# Side-chain swaps in an antibody Fv against a Chloroflexota monooxygenase

The surface covered by this antibody Fv combined a helical face with a neighboring loop and strand on an antibiotic biosynthesis monooxygenase from Chloroflexota.

Target sequence: MVIAVGSRTVSPGRETEWEALWVQMVELARAQPGFRSARLLRSKEHNGKYTVLSEWESERAWDRYYALPAMQELTRRSFALFTAAPVQEWHVVVSDVRADS

Starting Fv: VH: EVQLQESGPSLVKPSQTLSLTCSVTGDDIEYNFWSWIRKFPGNKLEYMGYILGESTTVYHPSLKSRISITRDTSKNQHYLQLSSVTTEDTATYYCANWLLQYWGEGTLVTVSA VL: DIVLTQSPATLSVTPGDSVSLSCRASQSVSDNLHWYQQKSHESPRLLIKYTDELESGIPSRFSGSGSGTDFTLSINSVETEDFGMYFCQQRDLFPRTFGGGTKLEIK

All structures were modelled, and every binding verdict was a prediction drawn from them, with nothing measured. Numbering runs sequentially along each chain, without an antibody scheme. The starting Fv had no reliable pose.

## Light-chain Tyr50Arg

The first candidate replaced a CDR-L2 tyrosine whose contacts were unknown. The variant was predicted to lose affinity relative to the start. It also lacked a reliable pose, leaving the loss unexplained.

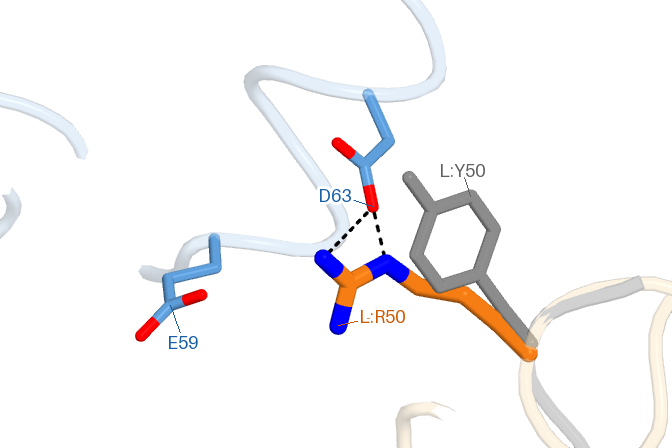
Light-chain Tyr50Arg with target Glu59 and Asp63, the old binder laid onto the new pose (old side chain gray, new orange, target blue). In every panel, a dashed line is a polar contact in that particular model; the text goes by what most predictions agree on, which may be fewer bonds.

## Heavy-chain Gly53Asp

This CDR-H2 glycine likewise had no assignable partners. Aspartate reduced predicted target engagement. It added charge and restricted the backbone, but without a trustworthy pose neither could be blamed.

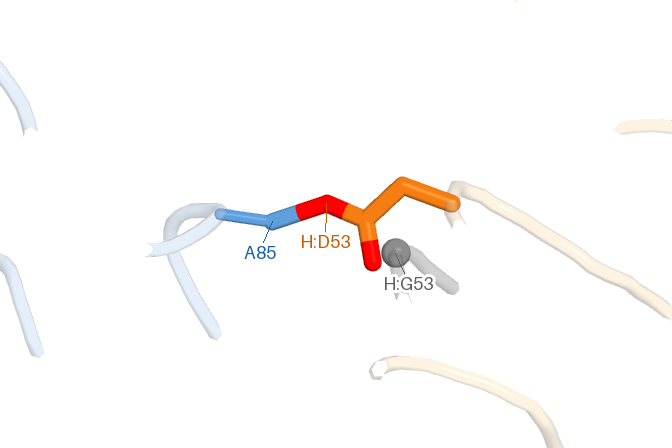
Heavy-chain Gly53Asp with target Ala85.

## Light-chain Asp31Asn

This swap neutralized a CDR-L1 aspartate, its contacts also unknown. The change decreased computed affinity, and the pose remained too uncertain to say why. The starting Fv stayed.

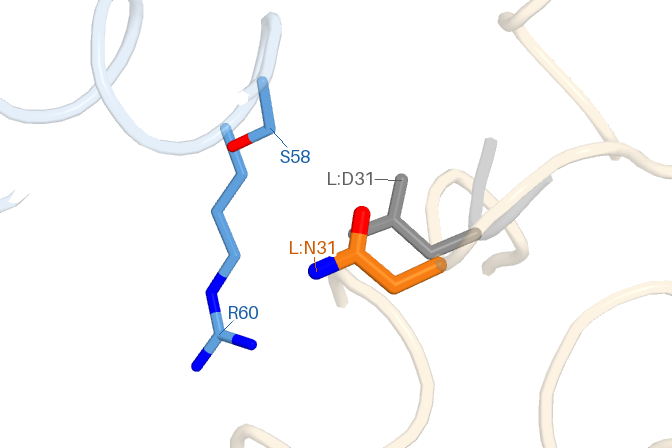
Light-chain Asp31Asn with target Ser58 and Arg60.

## Heavy-chain Gly53Ser

The same unplaced glycine became serine. Compared with the start, this candidate showed a predicted gain in affinity and was carried forward. A credible pose emerged, with the serine against target Ala85. A small, neutral side chain may have suited that loop better than charged aspartate.

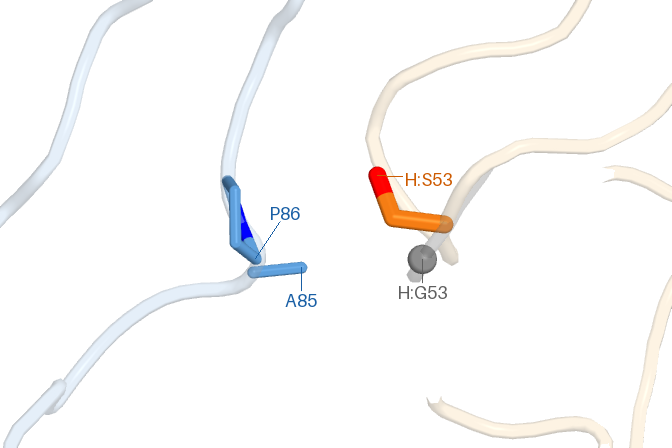
Heavy-chain Gly53Ser with target Ala85 and Pro86.

## Heavy-chain Tyr31Glu/Glu54Trp

In CDR-H1, Tyr31 lay against target Arg76 and Phe79, with a backbone hydrogen bond to target Tyr66. In CDR-H2, Glu54 only grazed target Ala85.

The pair seemed to hurt predicted binding badly, and the pose became unreliable. Losing the aromatic packing was a plausible cause, but the swaps could not be separated.

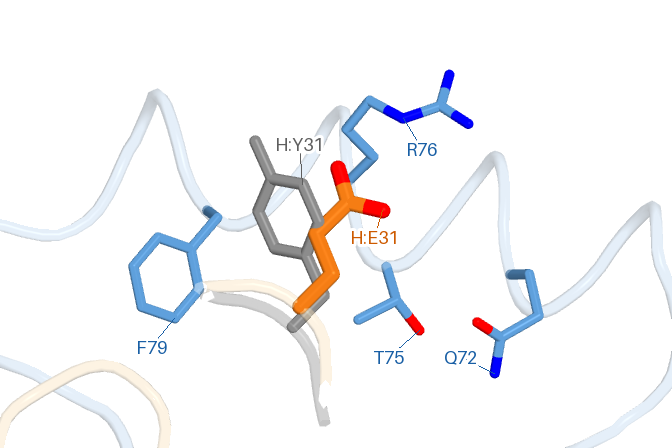
Heavy-chain Tyr31Glu with target Gln72, Thr75, Arg76 and Phe79, the variant laid onto the earlier pose.

## Heavy-chain Asp28Ser/light-chain Tyr50Thr

Heavy-chain Asp28, in CDR-H1, brushed target Arg76. Light-chain Tyr50 rested on target Glu59 and Arg60, with a backbone hydrogen bond to Arg60 and another hydrogen bond to target Asp63.

The modelled verdict was a much weaker binder, with no dependable pose. Threonine probably lacked the tyrosine's reach, though losing the aspartate may also have mattered.

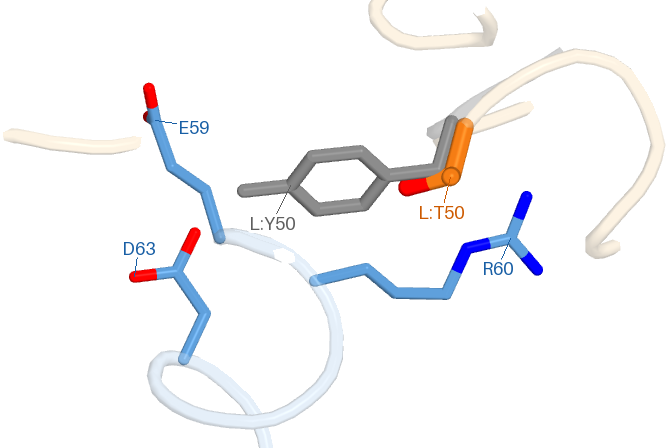
Light-chain Tyr50Thr with target Glu59, Arg60 and Asp63, the variant laid onto the earlier pose.

## Heavy-chain Trp98Val

This CDR-H3 tryptophan packed against target Trp90. The valine variant was predicted to lose much of its affinity and could not be placed reliably. A short, branched side chain presumably could not replace the broad indole surface.

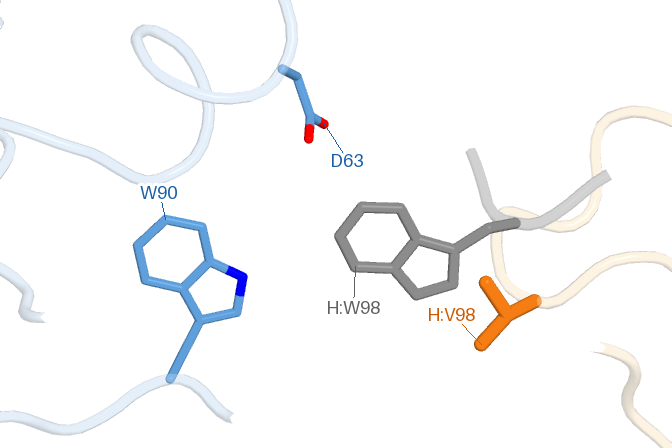
Heavy-chain Trp98Val with target Asp63 and Trp90.

## Heavy-chain Tyr31Arg

This time the tyrosine against target Arg76 and Phe79 changed alone. Predicted engagement fell sharply, and the pose was again uncertain. A positive charge beside target Arg76 was likely a poor substitute for nonpolar packing.

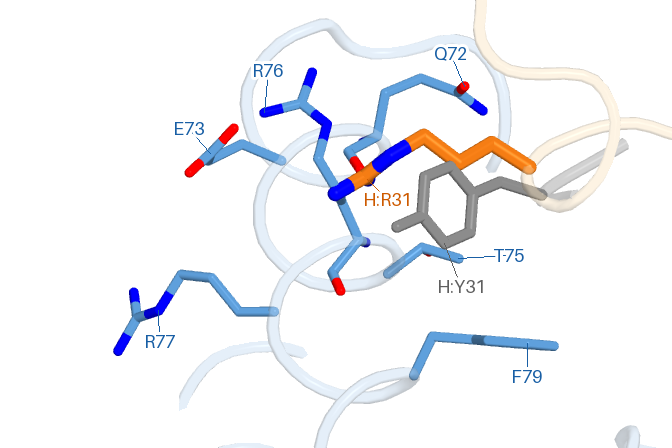
Heavy-chain Tyr31Arg with target Gln72, Thr75, Arg76, Arg77 and Phe79, the variant laid onto the earlier pose.

## Heavy-chain Leu52Phe

Leu52, in CDR-H2, touched target Val87. The swap greatly increased computed affinity and joined Ser53 in the best design so far.

Phenylalanine met target Phe79, Pro86 and Gln88, suggesting that a flat ring bridged helix, loop and strand better than leucine. Heavy-chain Ser53 shifted from target Ala85 to Pro86, and heavy-chain Trp98 reached target Tyr66. Light-chain Tyr50 left target Glu59, as did light-chain Asp92, possibly easing a repulsion between acids.

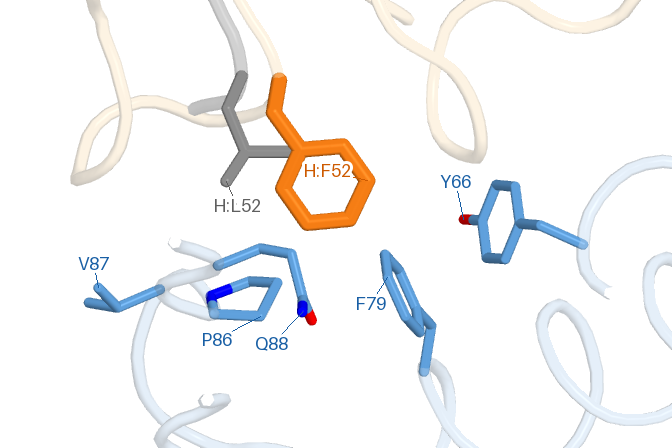
Heavy-chain Leu52Phe with target Tyr66, Phe79, Pro86, Val87 and Gln88.

## Heavy-chain Glu54Asp

Glu54 still made only glancing contact with target Ala85. Compared with the best design so far, the aspartate candidate showed a large predicted loss of affinity and no reliable pose. That faint contact did not explain it.

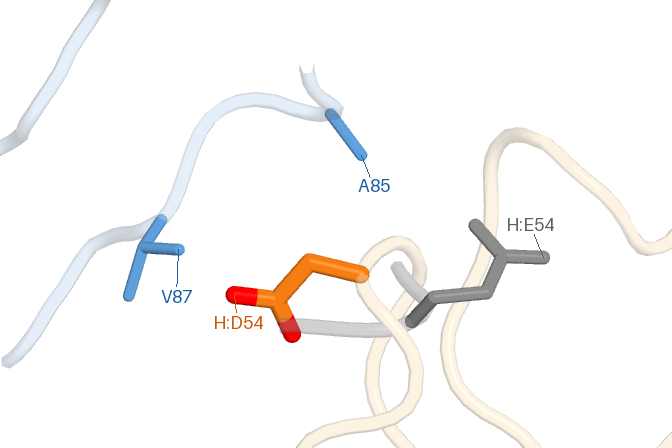
Heavy-chain Glu54Asp with target Ala85 and Val87.

## Heavy-chain Asn32His/Thr56Tyr

Asn32, in CDR-H1, hydrogen-bonded to target Gln72, while Thr56, in CDR-H2, bonded to the backbone of target Pro86 and Gln88.

Together the swaps seemed to hurt modelled binding severely. Histidine barely reached target Gln72, and tyrosine lay on target Val87 without the backbone bonds. Heavy-chain Phe33 and Phe52 lost target Gln88, and Phe33 also lost target Trp90. The larger side chains probably disturbed a close polar fit, though their shares were unclear.

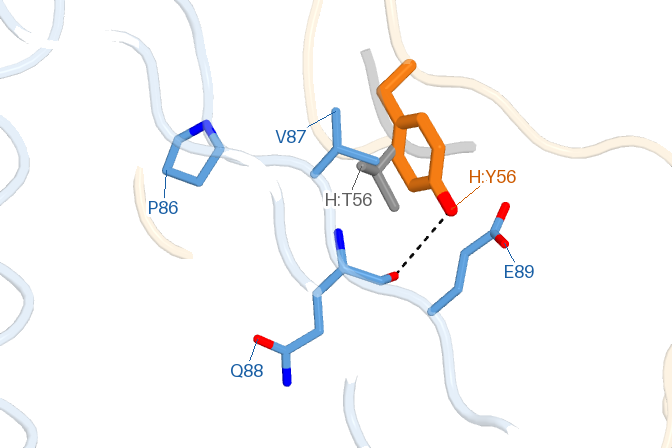
Heavy-chain Thr56Tyr with target Pro86, Val87, Gln88 and Glu89.

## Heavy-chain Tyr31Ile/Ser55Ala

Tyr31 retained its contacts with target Tyr66, Arg76 and Phe79. Ser55, in CDR-H2, touched target Ala85 and hydrogen-bonded to its backbone.

The predicted verdict was an improved binder, and both swaps were kept. Isoleucine preserved the old contacts and added target Gln72 and Thr75, while alanine stayed on target Ala85 without the hydrogen bond. Heavy-chain Asp28 formed a salt bridge with target Arg76, and heavy-chain Trp98 traded target Tyr66 for Trp90. Snugger packing along the helix may have helped, but neither swap could be credited alone.

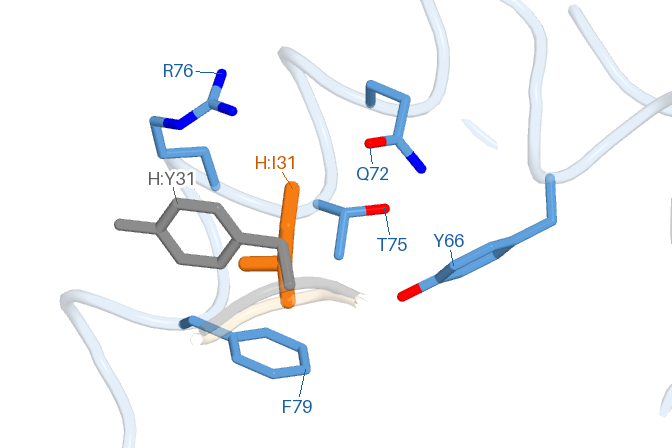
Heavy-chain Tyr31Ile with target Tyr66, Gln72, Thr75, Arg76 and Phe79.

## Heavy-chain Asn32Phe/light-chain Asn32Arg

The heavy-chain asparagine bonded to target Gln72, and its light-chain namesake, in CDR-L1, skimmed target Glu59. The variant was predicted to bind far more weakly.

Phenylalanine touched target Gln72 but could not hydrogen-bond, and arginine made no salt bridge with target Glu59. Heavy-chain Asp27 replaced Asp28 at target Arg76, and heavy-chain Phe33 lost target Tyr66. CDR-H1 had apparently shifted, though either swap could have contributed.

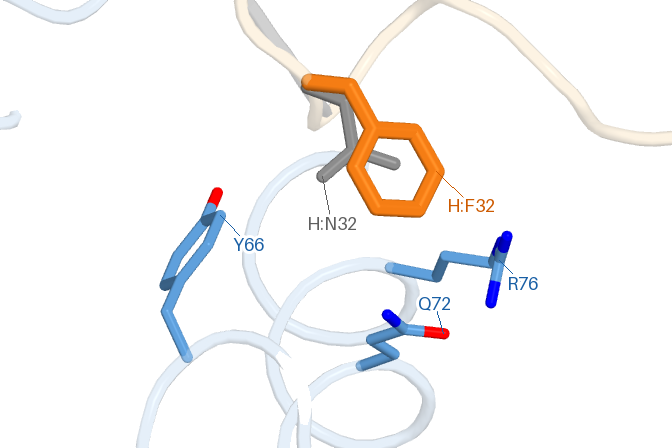
Heavy-chain Asn32Phe with target Tyr66, Gln72 and Arg76.

## Heavy-chain Ile31Gln

Ile31 packed along target Gln72, Thr75, Arg76 and Phe79. With glutamine, predicted engagement dropped steeply. New hydrogen bonds to target Gln72 appeared, but the target Thr75 contact and the heavy-chain Asp28 salt bridge vanished. As with arginine, a polar side chain seemed ill-suited here, perhaps because burying it cost more than the bonds returned.

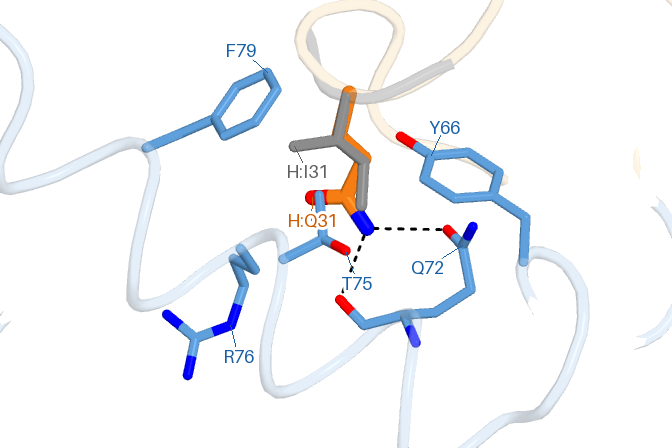
Heavy-chain Ile31Gln with target Tyr66, Gln72, Thr75, Arg76 and Phe79.

## Heavy-chain Phe52Trp

Phe52 sat against target Phe79, Pro86 and Gln88. The swap left computed affinity about the same, so phenylalanine stayed. Tryptophan kept those partners, added target Arg8 and Val87, and hydrogen-bonded to target Tyr66. Heavy-chain Phe33 lost target Gln88, however, so the extra bulk may have cost as much as it gained.

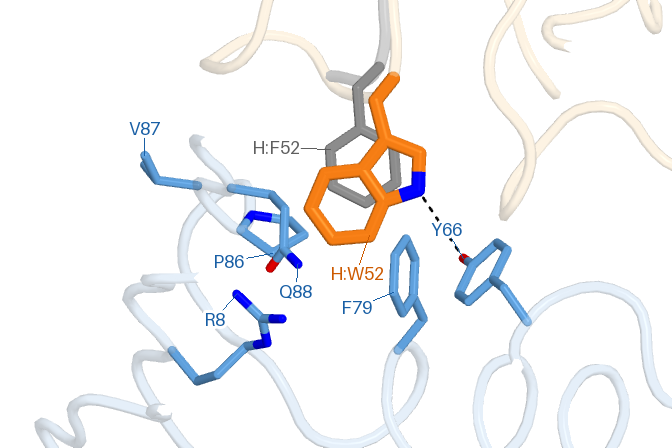
Heavy-chain Phe52Trp with target Arg8, Tyr66, Phe79, Pro86, Val87 and Gln88.

## What the target wanted from a binder

The best design carried heavy-chain Tyr31Ile/Leu52Phe/Gly53Ser/Ser55Ala. It had a confident modelled interface and was predicted to bind far better than the start.

Final Fv: VH: EVQLQESGPSLVKPSQTLSLTCSVTGDDIEINFWSWIRKFPGNKLEYMGYIFSEATTVYHPSLKSRISITRDTSKNQHYLQLSSVTTEDTATYYCANWLLQYWGEGTLVTVSA VL: DIVLTQSPATLSVTPGDSVSLSCRASQSVSDNLHWYQQKSHESPRLLIKYTDELESGIPSRFSGSGSGTDFTLSINSVETEDFGMYFCQQRDLFPRTFGGGTKLEIK

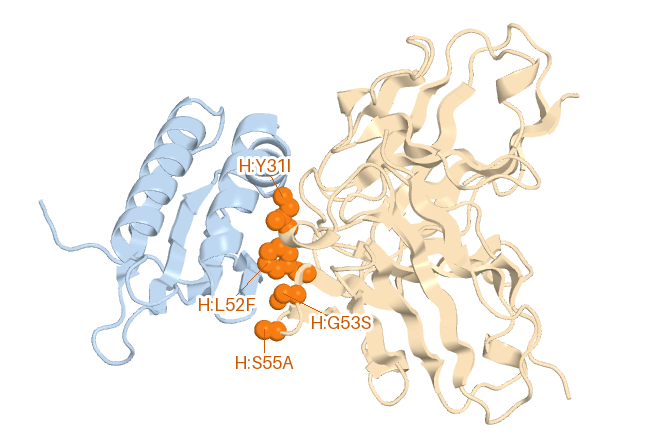
The final complex, with the target pale blue, the binder pale orange and side chains changed from the start as orange spheres.

On the heavy chain, the predictions favored nonpolar packing around target Phe79, from isoleucine at 31 and phenylalanine or tryptophan at 52. They also favored keeping Trp98 against target Trp90, beside Phe33. Small residues at 53 and 55 suited the target loop, while compact, polar Asn32 and Thr56 bonded to target Gln72 and the backbone around Val87.

Acids met the target's arginines in the final model: heavy-chain Asp28 at Arg76, light-chain Asp31 and Asp52 at Arg60, and light-chain Glu53 at Arg60 and Arg64. Light-chain Tyr50 supplied a ring against target Arg60 and a hydrogen bond to target Asp63.

The predictions disfavored charged or strongly polar residues at heavy-chain 31, aspartate at 53 or 54, and valine at 98. Bulky replacements at heavy-chain 32 and 56 also looked risky, although these were tried only in paired swaps.